# Shaping a minibinder against the pks12 SAT domain

Our target was the starter acyltransferase (SAT) domain of the non-reducing polyketide synthase pks12 from Talaromyces marneffei.

Target sequence: TDTMSGMISLPLLTIMQIVQYFQYLETREITHSQFVEEIRIGGAQGYCGGLLPAAAIAASRNEDEVVHNAGIALRLALAIGAYAELGDDENIPGPTTVVLRTKYSGQAEEIVSKFPGTYISAITDPETISIVGPVNVVEELRAYAEGQGIKATKLHLRGKVH

Starting binder: QTLKEYRPKSGGPFSPVNVLYYLLYNEKDYFKNFFRGFDDAMSDEDFQEFKDEMVERFDELLEDFGGEKEENRIIFSLFLDDLKN

Predicted starting complex, target first:
């Protein structure tokens, strides 16, 4: 069971990030194409998601393609999780994810800048941001965010994820 | 009830719940291939512990983001049941 739980950690995150993306589109009342156009016009730093969900979204022209490419991303996530769980890797703790309910645009970037080794892994909507990093640093980041009145929910993922 | 028989009640074709359903339904056989070796070794009690843990983690993710929690939970639970079979 621990092996199965570890194998499914990255796929579970991938599933949720794709579902969260569609929740974001629904909340914003925009289409996938409109989101991509907003990023292009704004000169944005790009959609900040986990590697696999972000690639599926970026490769897609419309919602049908997002679902199709998400399926491919999900298969890769499972293969990566299975390989990492069965691998011979040493005792470095895997990265930890925290989800922030930010209060204003840019707040997550400000917070990440204060904690070296962290990065934004997903933007589910403008106020829901996932941050990944080493466990000790992420715990400090979470405590800092909560001290600022920002809801910070820690996600436990098994296995090594880059 | 099985995942195949389930029909999402909420939203349009690209609502979060329908995306969850289609994503899981389309990839269930791929997941099952990865779990096949564990299927024979897992007692019903071990599977139930696994399922309960995964549903709890899934519920925690949903709590922070809104959406149709009960329907998503049902879909995910049915998906996990398919992995056993």
């Amino acid at each position: 069971t621990d092996t199965m739980s570890g194998m499914i950690s990255l796929p579970l995150l991938t599933i949720m990030q794709i579902v969260q993306y569609f929740q974001y589109l629904e909340t914003r009342e925009i289409t996938h194409s409109q989101f991509v156009e907003e990023i292009r016009i704004g000169g944005a730093q790009g959609y900040c998601g986990g590697l696999l969900p972000a690639a599926a979204i970026a490769a897609s022209r419309n919602e049908d393609e997002v679902v199709h490419n998400a399926g491919i991303a999900l298969r890769l996530a499972l293969a990566i999780g299975a390989y990492a769980e069965l691998g011979d890797d040493e005792n470095i703790p895997g990265p930890t994810t925290v989800v922030l309910r930010t209060k204003y645009s840019g707040q997550a970037e400000e917070i990440v800048s204060k904690f070296p080794g962290t990065y934004i892994s997903a933007i589910t909507d403008p106020e829901t941001i996932s941050i990944v990093g080493p466990v000790n640093v992420v715990e400090e980041l979470r405590a800092y965010a909560e001290g600022q009145g920002i809801k910070a929910t820690k996600l436990h993922l098994r296995g090594k994820v880059h | 009830q099985t995942l195949k028989e389930y029909r999402p009640k909420s939203g349009g074709p690209f609502s979060p719940v329908n995306v969850l359903y289609y994503l899981l339904y389309n990839e269930k056989d791929y997941f099952k291939n990865f779990f096949r070796g564990f299927d024979d070794a897992m007692s019903d009690e071990d599977f139930q512990e696994f399922k309960d843990e995964m549903v709890e983690r899934f519920d925690e993710l949903l709590e922070d983001f809104g959406g149709e929690k009960e329907e998503n939970r049902i879909i995910f639970s049915l998906f996990l049941d398919d992995l056993k079979n």

Every structure and outcome here was predicted by computation, and none was measured in an assay.

## Aromatic contacts and the polar side of helix 2

Let's begin with F34M, in the binder's first helix, where the phenylalanine lay against target L78, A79 and A82. Predicted affinity held level, and the starting binder remained the parent sequence, the one on which the next swap was made. Methionine kept only L78, so a flexible hydrophobic side chain apparently sufficed here.

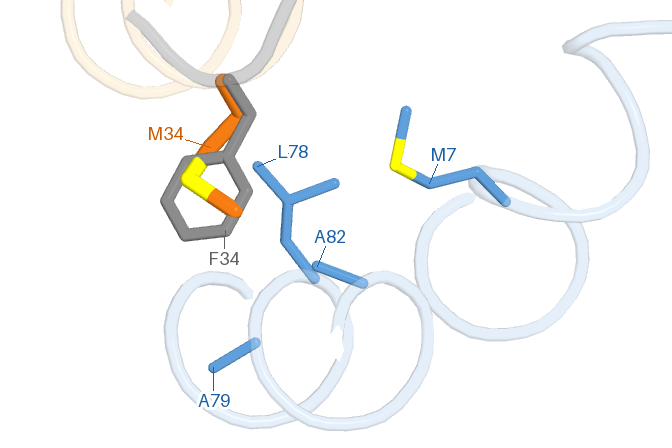
F34M beside target M7, L78, A79 and A82, with the old side chain gray, the new one orange and target residues blue. Only one of the repeated predictions is pictured each time, with dashes for its possible hydrogen bonds; the discussion ignores those that don't recur across predictions.

The next design paired F14G with R57Q. Loop residue F14 had covered target F22, E63, D64 and V67, while R57, in helix 2, hydrogen-bonded to target S9 and the H156 backbone. The predicted effect was neutral, and neither swap was kept. Glycine only grazed F22, but Q57 met target L12 and R158, and binder E56 formed a salt bridge with R158, perhaps offsetting the losses.

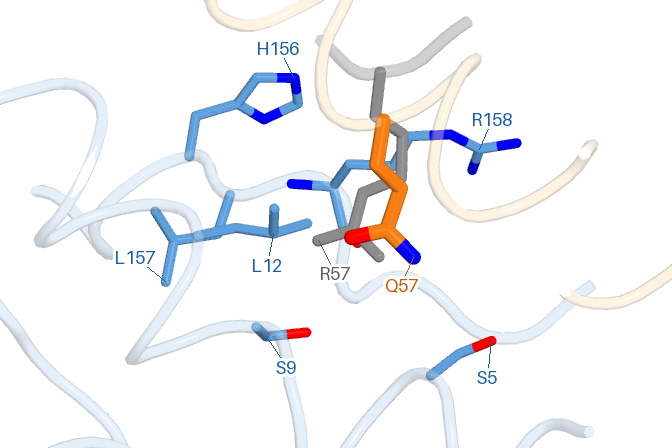
R57Q among target S5, S9, L12, H156 and R158.

Then came D64E, lengthening a helix 2 aspartate that formed a salt bridge with target K151. Predicted affinity rose, and E64 entered the parent sequence. Yet the glutamate had no lasting partner on the target, so the contacts did not explain the gain.

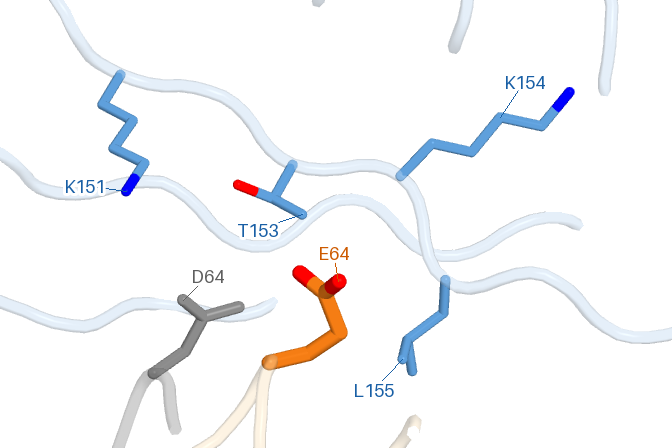
D64E near target K151, T153, K154 and L155.

## Helices 1 and 2 and their neighbouring loops

Y30F and M54Q arrived together. Y30, in helix 1, had rested on target R75 and L78, and M54, in helix 2, on target I8. Predicted affinity hardly moved, so the parent sequence stood. Both new residues kept those partners, and Q54 added a hydrogen bond to target S5. Binder V19 and L23 lost hydrophobic contacts, which may have cancelled any benefit.

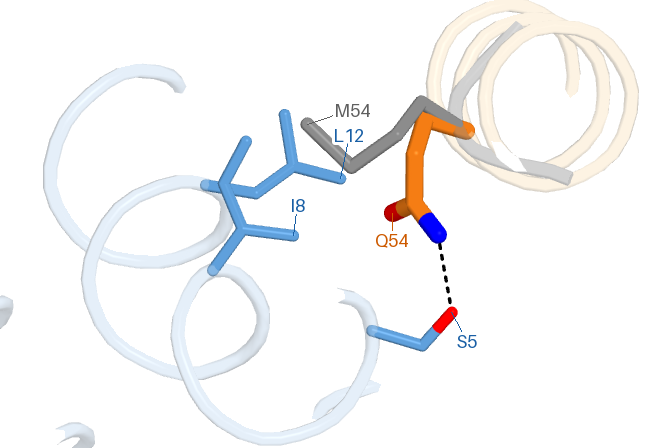
M54Q with target S5, I8 and L12, the old binder laid onto the new pose.

What about M54Q alone, replacing only the methionine beside target I8? Again the predicted effect was neutral, and the swap was set aside. The amide bonded to target S5 while binder V19 and L23 lost the same contacts, suggesting a similar trade.

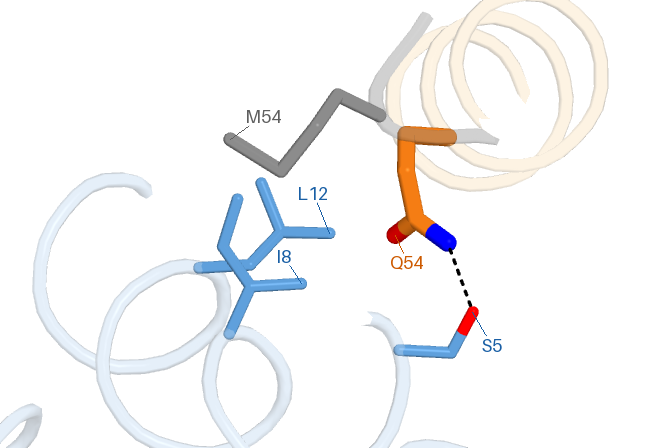
M54Q beside target S5, I8 and L12.

G67H put a side chain on the loop after helix 2, where glycine had just brushed target Q23. The modelled interface was about as good as before, and glycine stayed. Histidine reached target V19 and hydrogen-bonded to target Q20, possibly balanced by contacts lost from binder V19 and L24.

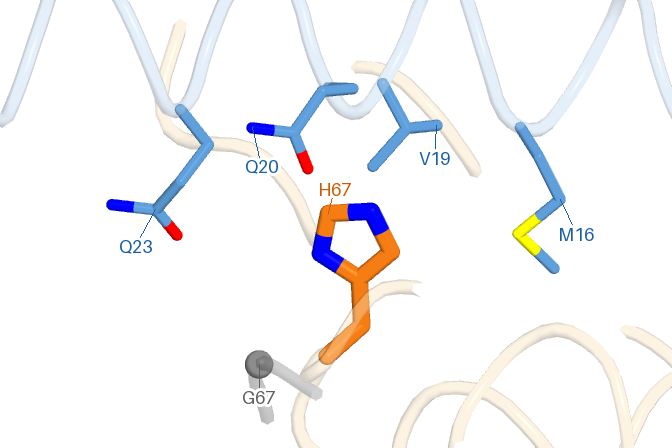
G67H facing target M16, V19, Q20 and Q23.

Back in helix 1, Y30E replaced the ring lying on target R75 and L78 with an acid. Predicted affinity fell, and the swap was dropped. Glutamate still touched R75 but made no salt bridge and lost L78. Since phenylalanine had been tolerated, the ring probably mattered more than the hydroxyl.

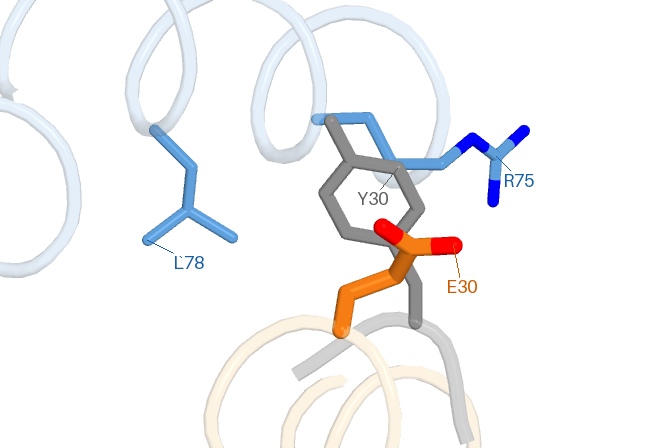
Y30E next to target R75 and L78.

F14N placed a small amide where the loop's ring spanned target F22, E63, D64 and V67. This left predicted affinity much the same, and the parent sequence was retained. Asparagine held on to F22 and E63. Together with the glycine design, that suggested the ring was dispensable despite its broad footprint.

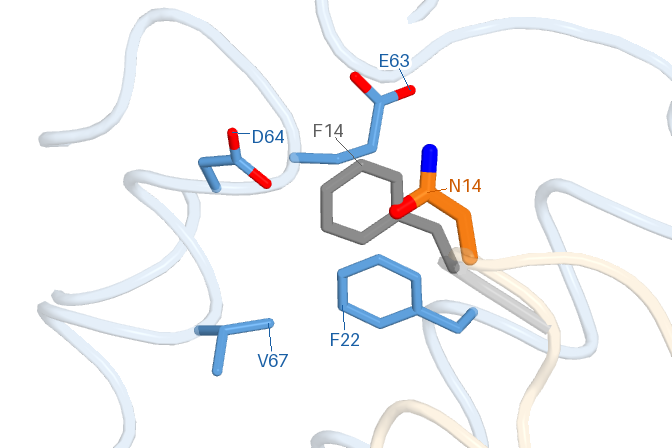
F14N with target F22, E63, D64 and V67.

R57D reversed a charge in helix 2, where arginine now only skimmed target S5, I8 and L12. The swap was predicted to impair binding and was discarded. Aspartate scarcely reached L12, and binder L23 and L24 lost their hold on target I15. Glutamine had been tolerated in an earlier pair, so a short, negative side chain was a likelier problem than the missing positive charge.

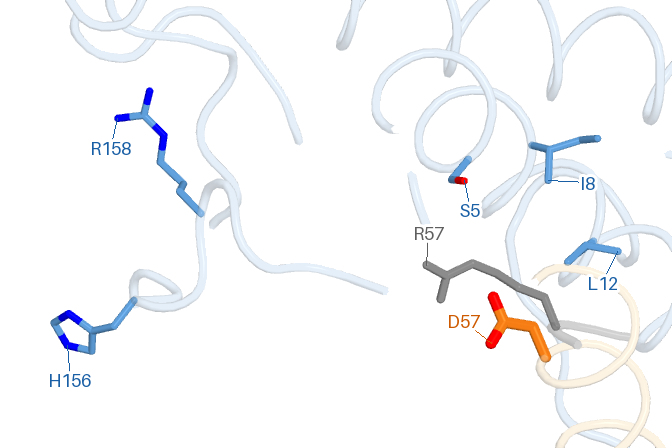
R57D near target S5, I8, L12, H156 and R158.

## The hydrophobic face and the loop after helix 2

Now consider L23N with F65M. L23, in helix 1, had nestled against target I15, A70 and L74, and F65, in helix 2, against target L13, M16 and Q20. The modelled interface deteriorated, and both swaps were left behind. N23 kept only I15, while M65 exchanged L13 for target V19 and Q23. A polar amide in a greasy patch was a plausible cost, though neither swap was tested alone.

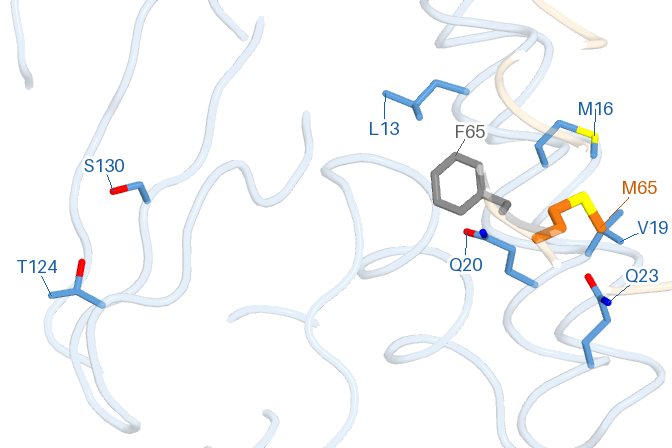
F65M among target L13, M16, V19, Q20 and Q23.

E68S shortened a loop residue that had made only glancing contact with target Q23. Predicted affinity was lower, so glutamate remained. Serine found no steady partner, and its own contacts explained little. Binder F58 lost target M16 and binder L61 lost target L12, so the effect may have been indirect.

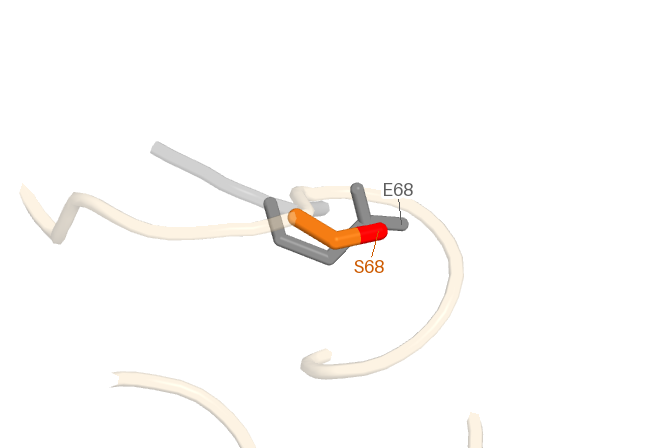
E68S, with no target residue close enough to be drawn.

Another design combined F31V and E64T. F31, in helix 1, had leaned on target L74 and L78, whereas E64 had no stable contact. The predicted effect was negative, and the pair was not kept. The binder shifted its pose, with V31 meeting target I15, and T64 touching target V99 and making backbone hydrogen bonds to target R101 and T128. Losing the large ring may have unseated helix 1, but either swap could have been responsible.

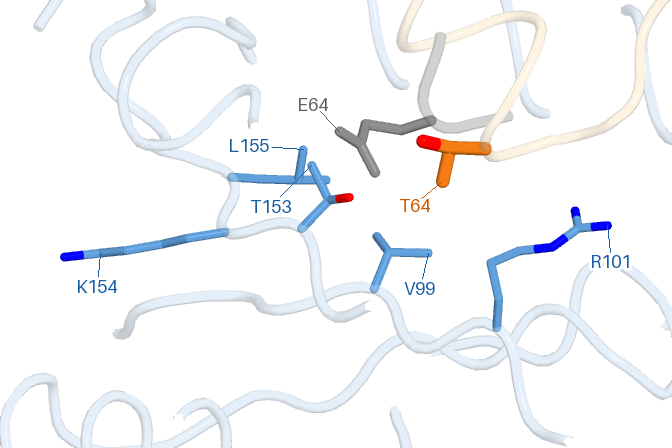
E64T near target V99, R101, T153, K154 and L155.

Next were L20T and G67L. L20, in helix 1, had sat on target V19, and G67 at the fringe of target Q23. Predicted affinity rose slightly, and both joined the parent sequence. Threonine barely reached V19, but L67 spread across target M16, V19, Q20 and Q23. Leucine may have suited this partly hydrophobic surface better than histidine had, although the accompanying swap left the credit uncertain.

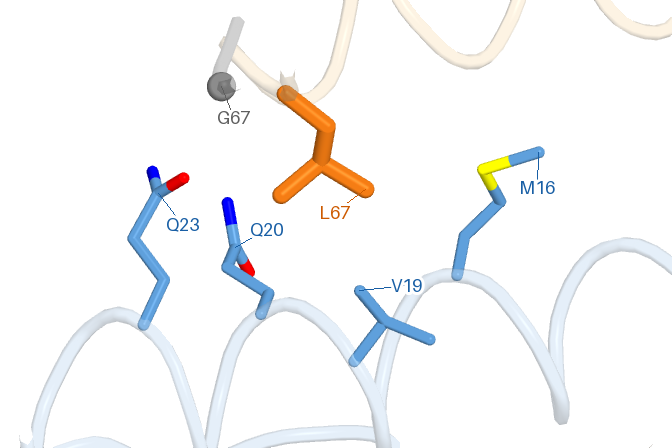
G67L facing target M16, V19, Q20 and Q23.

L23Y and R57F introduced aromatic rings together. L23 now contacted target I18 and A70, and R57 lightly touched target S9 and L12. This design had lower predicted affinity and went no further. Yet Y23 reached target I15, I18, V67, G71 and L74 and bonded to the V67 backbone, while F57 met target S9, L12 and L155. Binder E27, F31 and F35 lost contacts, so the added bulk perhaps disturbed the fit of helix 1.

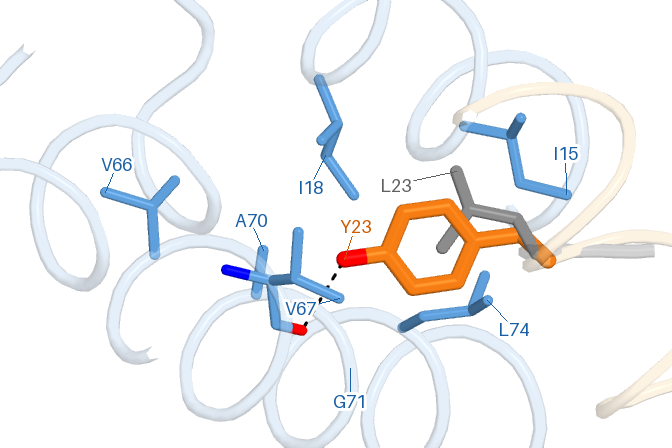
L23Y among target I15, I18, V67, A70, G71 and L74, the old binder laid onto the new pose.

## Along helix 1 and across to helix 2

P16D changed a proline early in helix 1 that rested against target Q23 and E26. Predicted affinity fell, and proline was retained. Aspartate made only faint contact with target V19 and Q23. It may have lost the ring's snug fit while bringing a negative charge near E26.

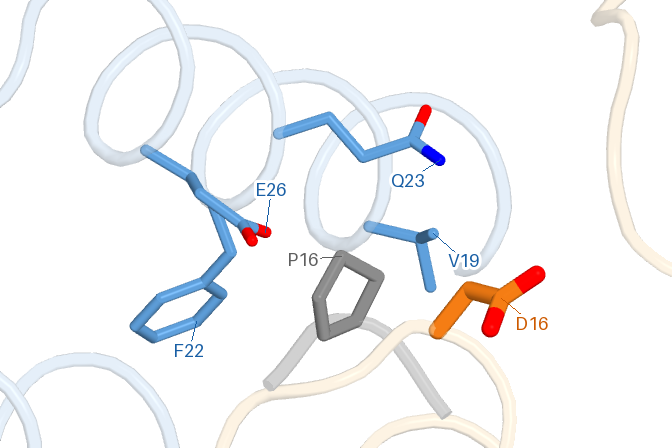
P16D beside target V19, F22, Q23 and E26.

Y30F and M54Q then returned on the updated parent sequence. Here Y30 lay on target R75 and L78 and hydrogen-bonded to the R75 backbone, while M54 touched target I8. The modelled interface improved, and both swaps were carried forward. F30 kept the ring's contacts, Q54 kept I8 and bonded to target S5, and binder R57 gained hydrogen bonds to target S9 and the S5 backbone. This time no contacts were lost elsewhere, which may explain why the same pair fared differently.

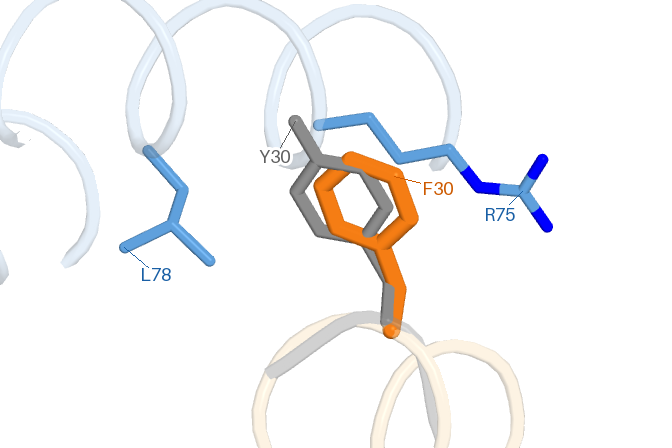
Y30F with target R75 and L78, the old binder laid onto the new pose.

R36K exchanged one basic residue for another at a helix 1 position with no persistent target contact. Predicted affinity was essentially unchanged, and arginine stayed. Lysine found no partner either, as one might expect away from the interface.

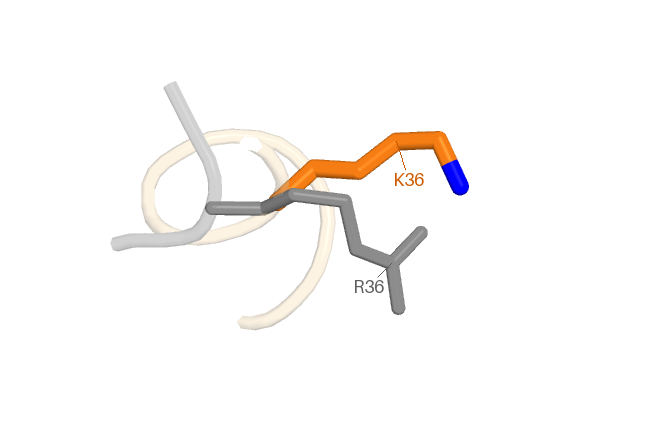
R36K, with no target residue near enough to show.

Y22K replaced a helix 1 tyrosine that only grazed target V67. The predicted effect was slightly positive, and the swap was kept. Lysine settled against V67, presumably through its hydrocarbon stem, and binder R57 gained a further hydrogen bond to target S5. Either might have supplied the small gain.

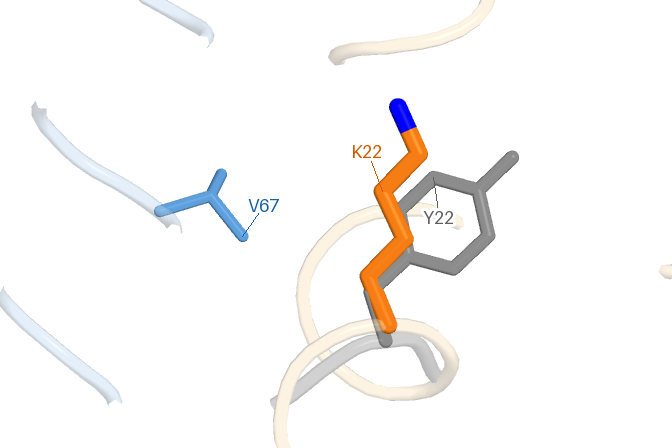
Y22K beside target V67.

## The whole interface

That design was the best overall, carrying L20T, Y22K, Y30F, M54Q, D64E and G67L. Its predicted affinity was far higher than the starting binder's, and its interface was modelled with confidence.

Final binder: QTLKEYRPKSGGPFSPVNVTYKLLYNEKDFFKNFFRGFDDAMSDEDFQEFKDEQVERFDELLEEFGLEKEENRIIFSLFLDDLKN

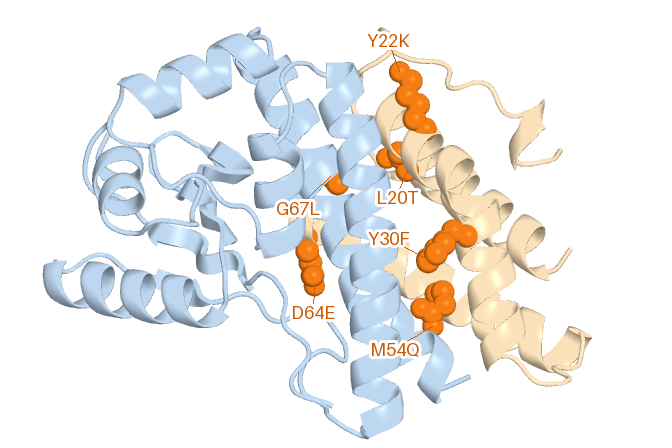
The final complex, with the target pale blue, the binder pale orange and side chains that differ from the start as orange spheres.

So what did this target want? The predictions favored a broad hydrophobic face. On binder helix 1, that meant leucine at 23 against target I18, A70 and L74, and aromatic rings at 30 and 31 around target L78. Binder F35, F38, M42 and F50 covered the region of target M4 and M7, while binder F58, L61, L62, F65 and F76 covered that of target L12 and M16, though most of these were never varied. Positions 14 and 34 tolerated losing their rings.

Around that face, the favored binder had proline at 16, lysine at 22, leucine at 67 and a salt bridge from E27 to target R75. Polar side chains at 54 and 57 supplied hydrogen bonds to target S5 and S9. Glutamates at binder 64 and 68 were also preferred, for reasons the contacts left unclear.

The predictions argued against acids at binder 16, 30 and 57. Less certainly, because the swaps came in pairs, they also argued against shrinking the ring at 31 or putting a polar or oversized side chain at 23.